# Designing a minibinder against RsmD

The target is RsmD from Anaplasmataceae, a methyltransferase that modifies a guanine in 16S ribosomal RNA.

Target sequence: MLRITSGKYRGRKIFSDKFLDARPAMSIVRESVFNIISSRMSIQGSKVLDLFCGSGSLSFEALSRGAASALLVDINHYNLRLVKQTSEYLGLIDNVVLMCCDVERLSIANDQYDIVFVDPPYNNPMLVDITLNILINFNWVRNNSMIMVRVNKKTSVVFPAGYHILVERTYGTSKVIMLQCSKEA

The site centres on the target's strand from Val96 to Cys101, with neighbouring helices and a loop around Asn110. The binder, a 69-residue miniprotein, lays its third strand alongside that strand and its second helix against the loop.

Starting binder: MSLEERVKEYKRKRGLTAKVEKEITPKGNARYSVFVAPASISESSISRSDALEVFYGASEEWLEKLLAN

Folding the sequences together gives this model.
């Protein structure tokens, strides 16, 4: 059972199913990621994009810590059904939009996001590069947007132009790389 | 034109068909689900399995931003 670690909803449940999302970000990973984010920007009022969202745990952490809204994307409709249930349980229906689609098919954004989570399945690590290019090329991110990438610790990732590595941390068998977007206006 | 009709027209101009469903949340806010499918699927027949993308819980503001593209 996943629980929110801090903020308005601290201690509240995030509904999850291990057969739908086998590798959720554990509480120590979530706490560490949000410590890094909060040291560099205010989470309050931010817009969150959660790609490959699974149970949505990172988005619900952000919302609990004061984010204004989240767009949660997953190709698996059953993941989004659980996300909807969590949003109902927390009273956050008005703060989330759910999108069932393939991230590779995303096109021109209708908004820019301040905090982005990129957590693709480990068996397809090339999705990291594909996703990072989509975010910049189709205007999903702005200058100074913070992007979290989570991959297997043995995965080598080369990031496209427009991203700067801020922090890299290993947690068990995974590593988290925090990026900042550097876009010319 | 209603917001629903404007969303359908926006998708139609891009060679797609959309079904739009509106619900009112407990707080009284309008929220929309949008099912987008290839133009070969009739609007009234769109199922989840037909959809290329589905949005749940879109606000009026969120959809207005979509339409501004």

Nothing here is measured: all structures and outcomes are computed. Every substitution is in the binder, and each design is made from and compared with the working design, the best so far.

## What happens with T25S, F55L and Y56E?

Together they are predicted to be severely damaging, and the starting design stays. In the binder's third strand, Phe55 originally rests on the target's Met99, while Tyr56 hydrogen-bonds to His77 and lies against Leu98. Thr25, in the first strand, only grazes the target. The variant finds no reliable placement, and no single substitution can be blamed.

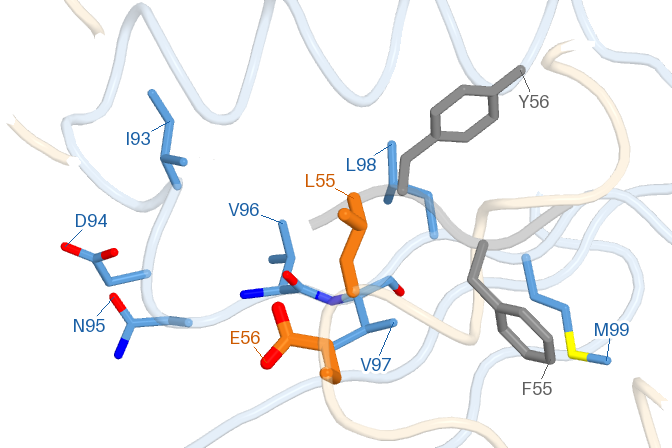
Y56E and F55L laid onto the earlier pose near target Leu98 and Met99, with old side chains gray, new ones orange and target residues blue. Here and below, any dashes link polar atoms that lie close in one sampled model; the discussion ignores those that don't recur across predictions.

## How do R48E, A58P and W62F fare?

This design underperforms badly in silico and is dropped, its binding mode unresolved. It reverses the charge of a loop residue touching the target's His77 and shrinks the helix residue covering Leu71, Val97 and Asn110. Proline also removes a backbone NH from the third strand, which could disturb the sheet.

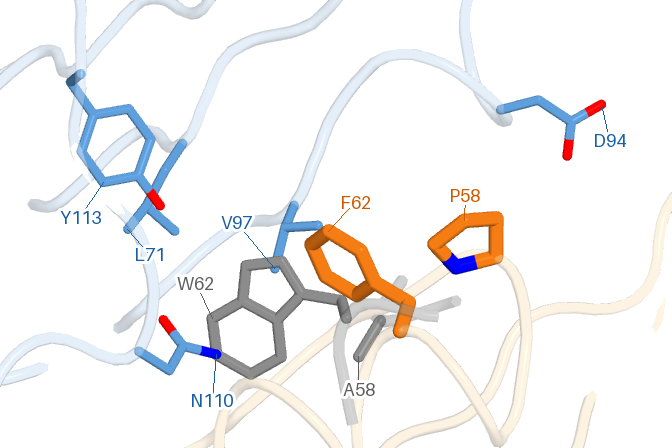
W62F and A58P overlaid on the earlier pose, near target Leu71, Val97 and Asn110.

## What does Y56E do alone?

It is predicted to boost binding and enters the working design. Glutamate keeps the backbone hydrogen bond to the target's Leu98 but gives up tyrosine's side-chain contacts with His77 and Leu98. Those losses do not explain the gain, though an acid may suit the target's nearby Lys84. Y56E alone therefore cannot account for the first design's setback.

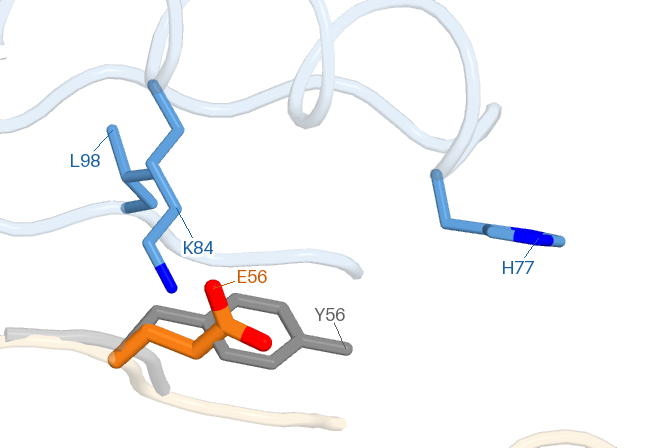
Y56E with target His77, Lys84 and Leu98.

## What comes of E53M, V54T and W62F?

The trio is predicted to be advantageous, and all three are carried forward. Where Glu53 only brushed the target, methionine settles against Met99 and Cys101, a plausible match of nonpolar surfaces. Thr54 preserves the backbone pairing with the target's Cys100. Phe62 covers the same target residues as tryptophan, though a hydrogen bond to Asn110 goes. The binder's Glu56 also comes to rest on Lys84. Credit belongs to the group.

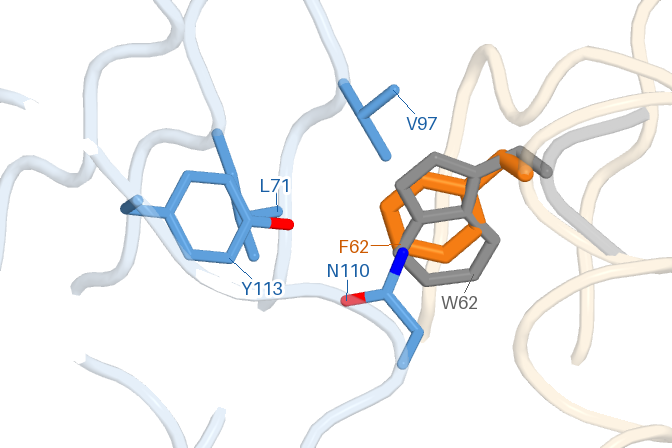
W62F with target Leu71, Val97, Asn110 and Tyr113.

## What is the effect of K65L?

It is expected to hurt binding, so lysine stays. Lys65, in the second helix, forms a salt bridge with the target's Asp111 while sitting near the like-charged Lys47. Leucine removes that repulsion and touches Asn110 and Asp111, but cannot pair with the acid. The salt bridge seems to be worth more than the repulsion costs.

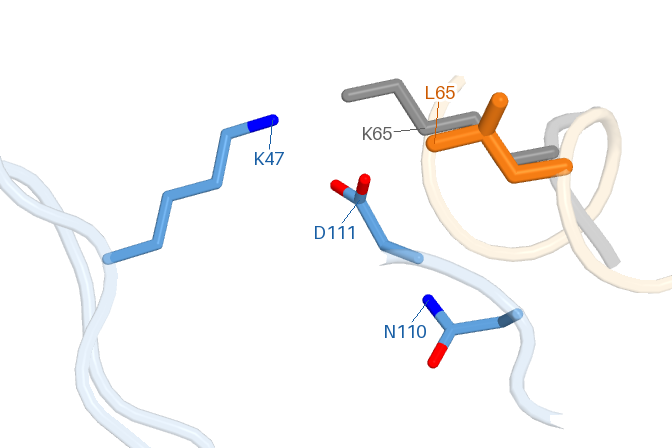
K65L with target Lys47, Asn110 and Asp111.

## Where do L52R, F55I and E56A lead?

They are predicted to be tolerated, with no real gain, and are not kept. Arg52 reaches the target's Arg105, adding contact between like charges, and Ile55 still meets Met99. Ala56 retains the backbone bond to Leu98 but loses glutamate's salt bridge with Lys84, while the binder's Thr25 loses a hydrogen bond to Asp94. Unless something compensates, neither lost interaction appears essential.

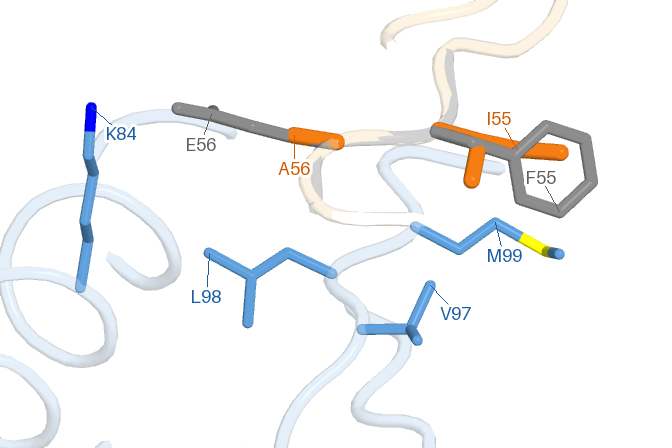
E56A and F55I with target Lys84, Leu98 and Met99.

## How does the binder take N29I, G57A and K65Y?

Predicted binding falls sharply, and the working design stands. No dependable complex emerges. Isoleucine cannot reproduce the hydrogen bond from Asn29, in the second strand, to the target's Asp94, and tyrosine lacks the charge to pair with Asp111. Alanine adds bulk near the target's Val96 and Val97. Any of these could contribute.

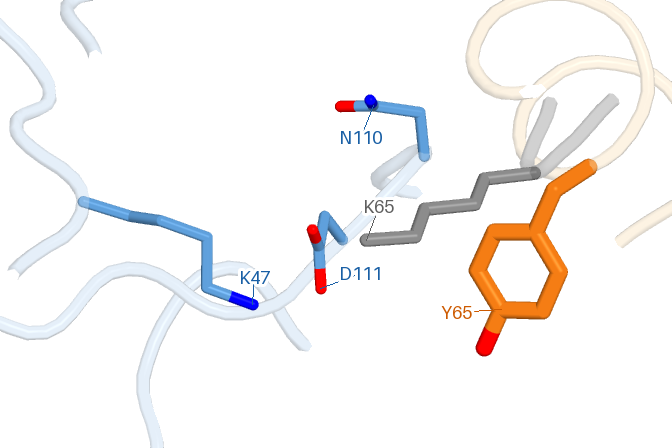
K65Y superimposed on the earlier pose, near target Lys47, Asn110 and Asp111.

## What follows from T54V, E56Y and A58P?

The combination is predicted to be strongly damaging and is discarded. Val54 adds contact with the target's Cys100, Tyr56 spreads over Lys84, Ile93, Val96 and Leu98, and Pro58 merely skims Val97. However, the binder shifts. Its Arg31 trades a salt bridge with Asp94 for hydrogen bonds to the target's backbone, Arg48 leaves His77, and Met53 leaves Cys101. Extra local packing can accompany a poorer overall fit.

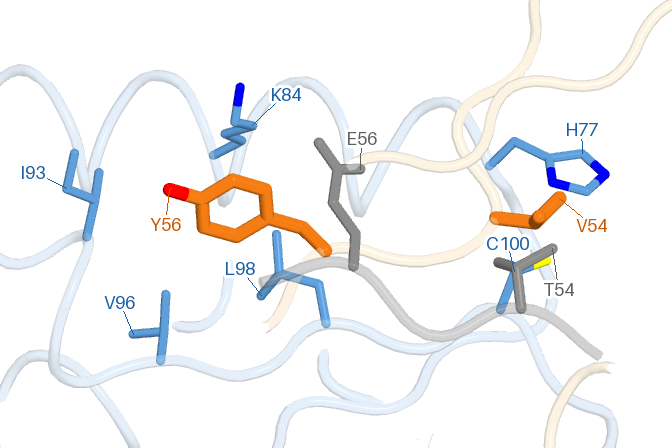
E56Y and T54V with target Lys84, Ile93, Val96, Leu98 and Cys100.

## What do K11Y, E23K and F55L bring?

This design outperforms the working design in silico and replaces it. Position 11, in the first helix, has no lasting target contact before or after. Lys23, in the first strand, comes near the target's like-charged Lys84, and Leu55 sits on Met99 as phenylalanine did. These contacts leave the improvement unexplained.

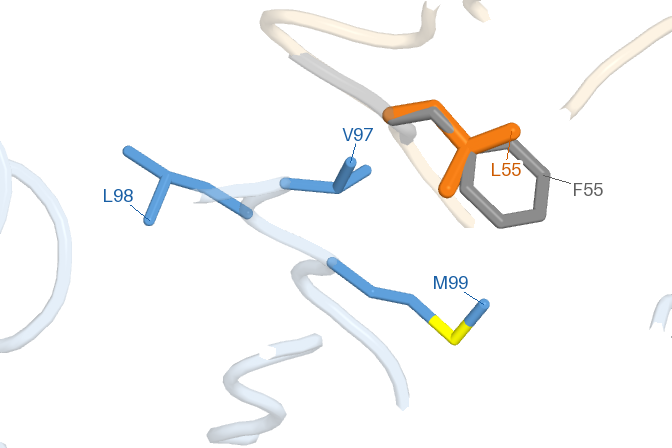
F55L with target Val97, Leu98 and Met99.

## What results from R31N, R48L and E56F?

They are expected to hurt binding greatly and are rejected, with no credible pose to inspect. Arg31, in the second strand, normally holds the target's Asp94 through a salt bridge and a hydrogen bond to its backbone. Asparagine is shorter and neutral, a plausible liability. Yet the design also replaces the arginine at His77 and the acid facing Lys84, so the cause remains open.

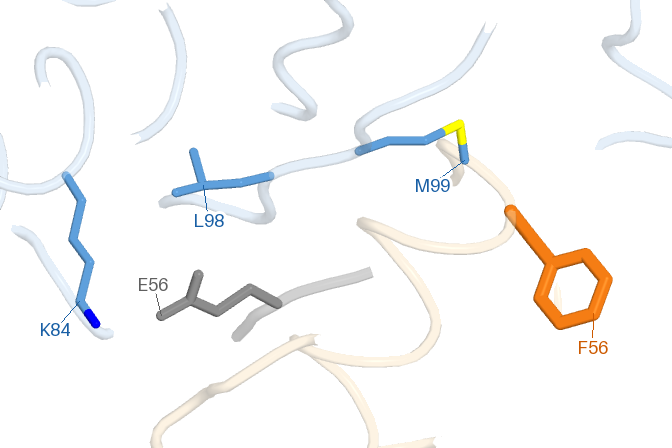
E56F placed on the earlier pose, near target Lys84, Leu98 and Met99.

## Does R48K change anything?

The substitution is predicted to be tolerated without benefit, so arginine remains. Lysine leans on the target's His77 in the same way, suggesting that either long, basic side chain serves in this binder loop.

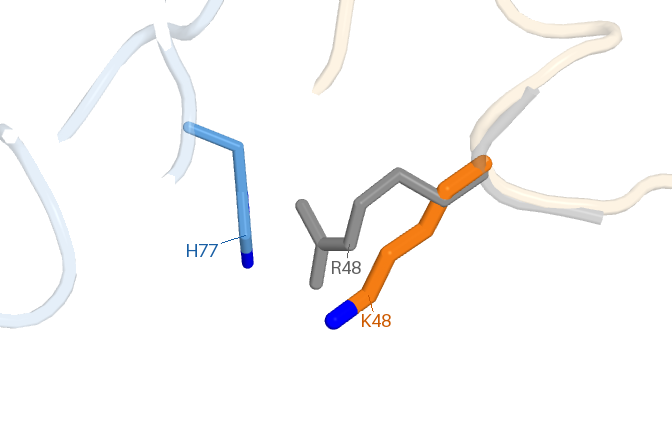
R48K with target His77.

## How does G57Q play out?

Predicted binding is essentially unchanged, and glycine is retained. Glycine scarcely meets the target, whereas glutamine touches Ile93 and hydrogen-bonds to the backbone of Ile93 and Val96. Elsewhere, the binder's Glu56 exchanges packing on Lys84 for Leu98, and Lys65 picks up Asn110. There is evidently room for a side chain, but the new bonds may only repay the cost of displacing water.

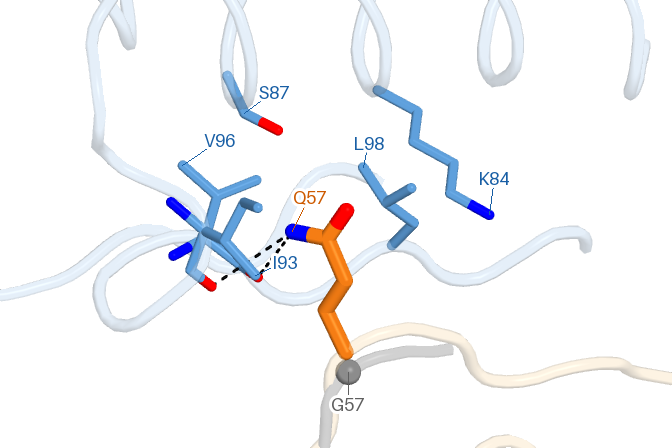
G57Q with target Lys84, Ile93, Val96 and Leu98.

## What about L52K?

It performs about equally in silico and is not adopted. Like leucine, lysine makes only glancing contact with the target's Cys100 and Cys101, and it drops the faint contact with Arg105. This end of the third strand appears to contribute little.

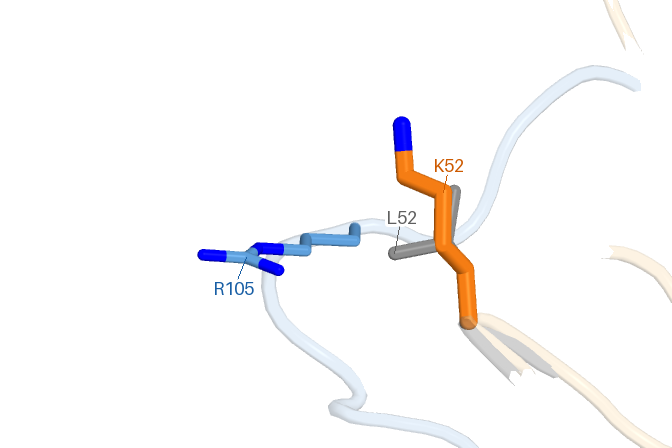
L52K with target Arg105.

## What do T25K, L55M and A58F do together?

They are predicted to diminish binding drastically and are set aside. In the working design, Thr25 nestles against the target's Ile93 and Asp94 and hydrogen-bonds to the latter. A long lysine may not fit there, and phenylalanine at 58 may crowd Val97. Methionine is a milder change opposite Met99. Without a trustworthy pose, these remain guesses.

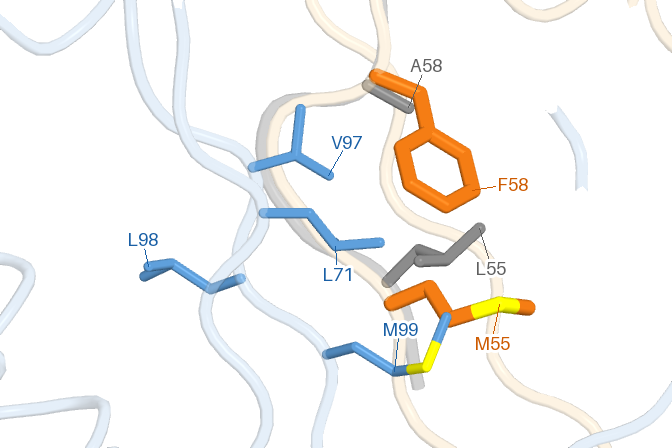
L55M and A58F laid onto the earlier pose, near target Leu71, Val97 and Met99.

## How do E56Y, F62L and N69T compare?

This design underperforms in silico, leaving the working design in place. Tyr56 packs against the target's Leu98 but forfeits the Lys84 salt bridge. Leu62 still touches Val97 and Asn110 but no longer reaches Leu71. At the binder's C-terminus, Thr69 keeps contact with Ile108 and loses the hydrogen bond to Ala109's backbone. Each gives something up, so the cost may be shared.

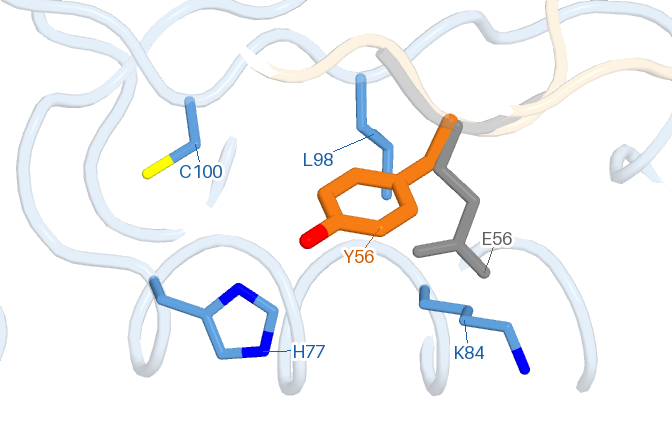
E56Y with target His77, Lys84, Leu98 and Cys100.

## What is the outcome of P26V, E56N and K65R?

The set is predicted to be highly damaging and is not kept. Loop position 26 stays clear of the target. Asn56 loses the Lys84 contacts, while Arg65 preserves the Asp111 salt bridge and adds contact with Asn110. The binder's Arg48 gains a hydrogen bond to His77, and Thr25 loses its bond to Asp94. Similar losses were tolerated with E56A, so the contacts explain little. Removing proline might loosen the loop beside Thr25.

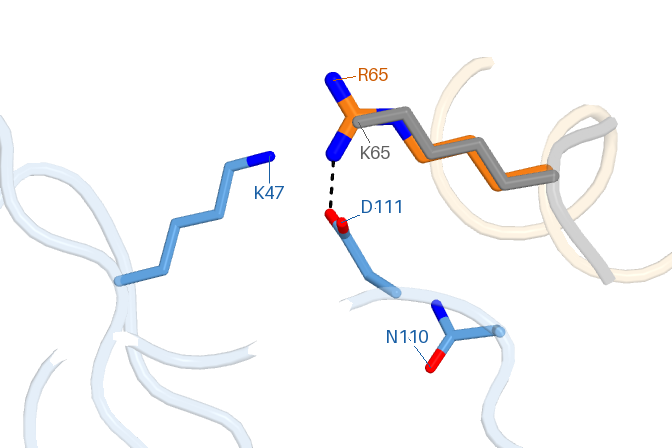
K65R with target Lys47, Asn110 and Asp111.

## What happens with R48E, L55F and G57N?

They are predicted to diminish binding and are not carried forward. Glu48 stays on the target's His77 and gains a salt bridge with Arg81, and Phe55 still meets Met99. Asn57 touches Ile93 and bonds to the backbone of Ile93 and Val96, much as glutamine did. These added contacts do not account for the decline, which may partly reflect undoing F55L.

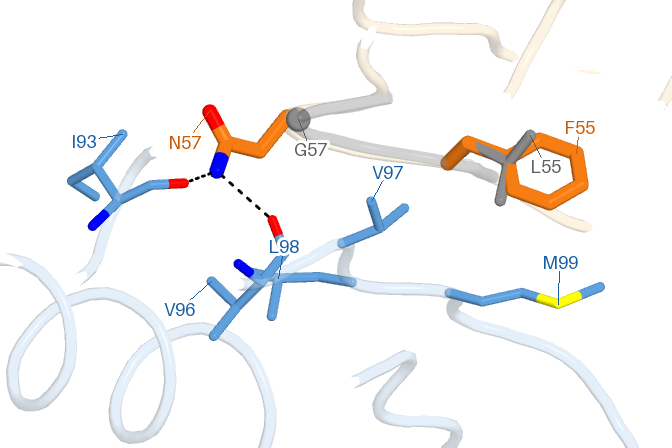
G57N and L55F with target Ile93, Val96 and Met99.

## The final design

The best design carries K11Y, E23K, E53M, V54T, F55L, Y56E and W62F. It far outperforms the starting binder in silico, and its interface is modelled with confidence.

Final binder: MSLEERVKEYYRKRGLTAKVEKKITPKGNARYSVFVAPASISESSISRSDALMTLEGASEEFLEKLLAN

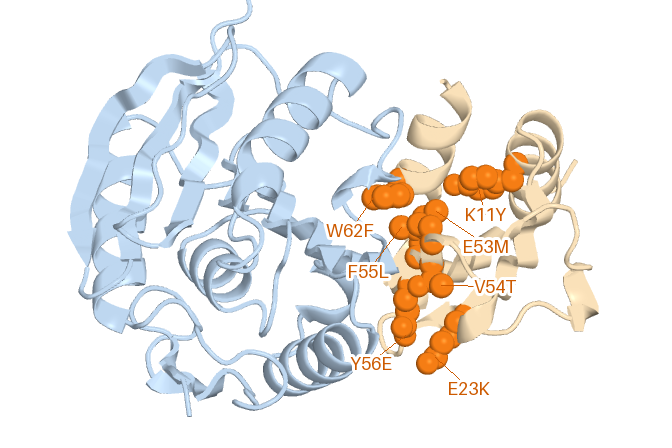
The whole final complex, with the target pale blue, the binder pale orange and side chains that differ from the start shown as orange spheres.

## What this target wants from a binder

The predictions favor a strand whose backbone pairs with the target's Leu98 and Cys100, through binder positions 56 and 54. Nonpolar side chains at 53 and 55, here methionine and leucine, cover the target's Met99 and Cys101. Position 56 does better with glutamate, which faces Lys84, than with tyrosine, although alanine is tolerated in one combination.

The predictions also favor polar partners on both flanks. The binder's Thr25, Asn29 and Arg31 surround the target's Asp94, and every design replacing one of them fares far worse, though always with other substitutions present. On the other flank, lysine at 65 pairs with Asp111 and beats leucine, an aromatic ring at 62 spans Leu71 and Val97, and Asn69 bonds to Ala109's backbone. Arginine or lysine at 48 serves against His77.

The modelling argues against stripping these polar partners, and more tentatively against proline or a bulky ring at 58, both tested only in combinations. Changes at 52 and 57 bring no predicted gain, even when they add contacts.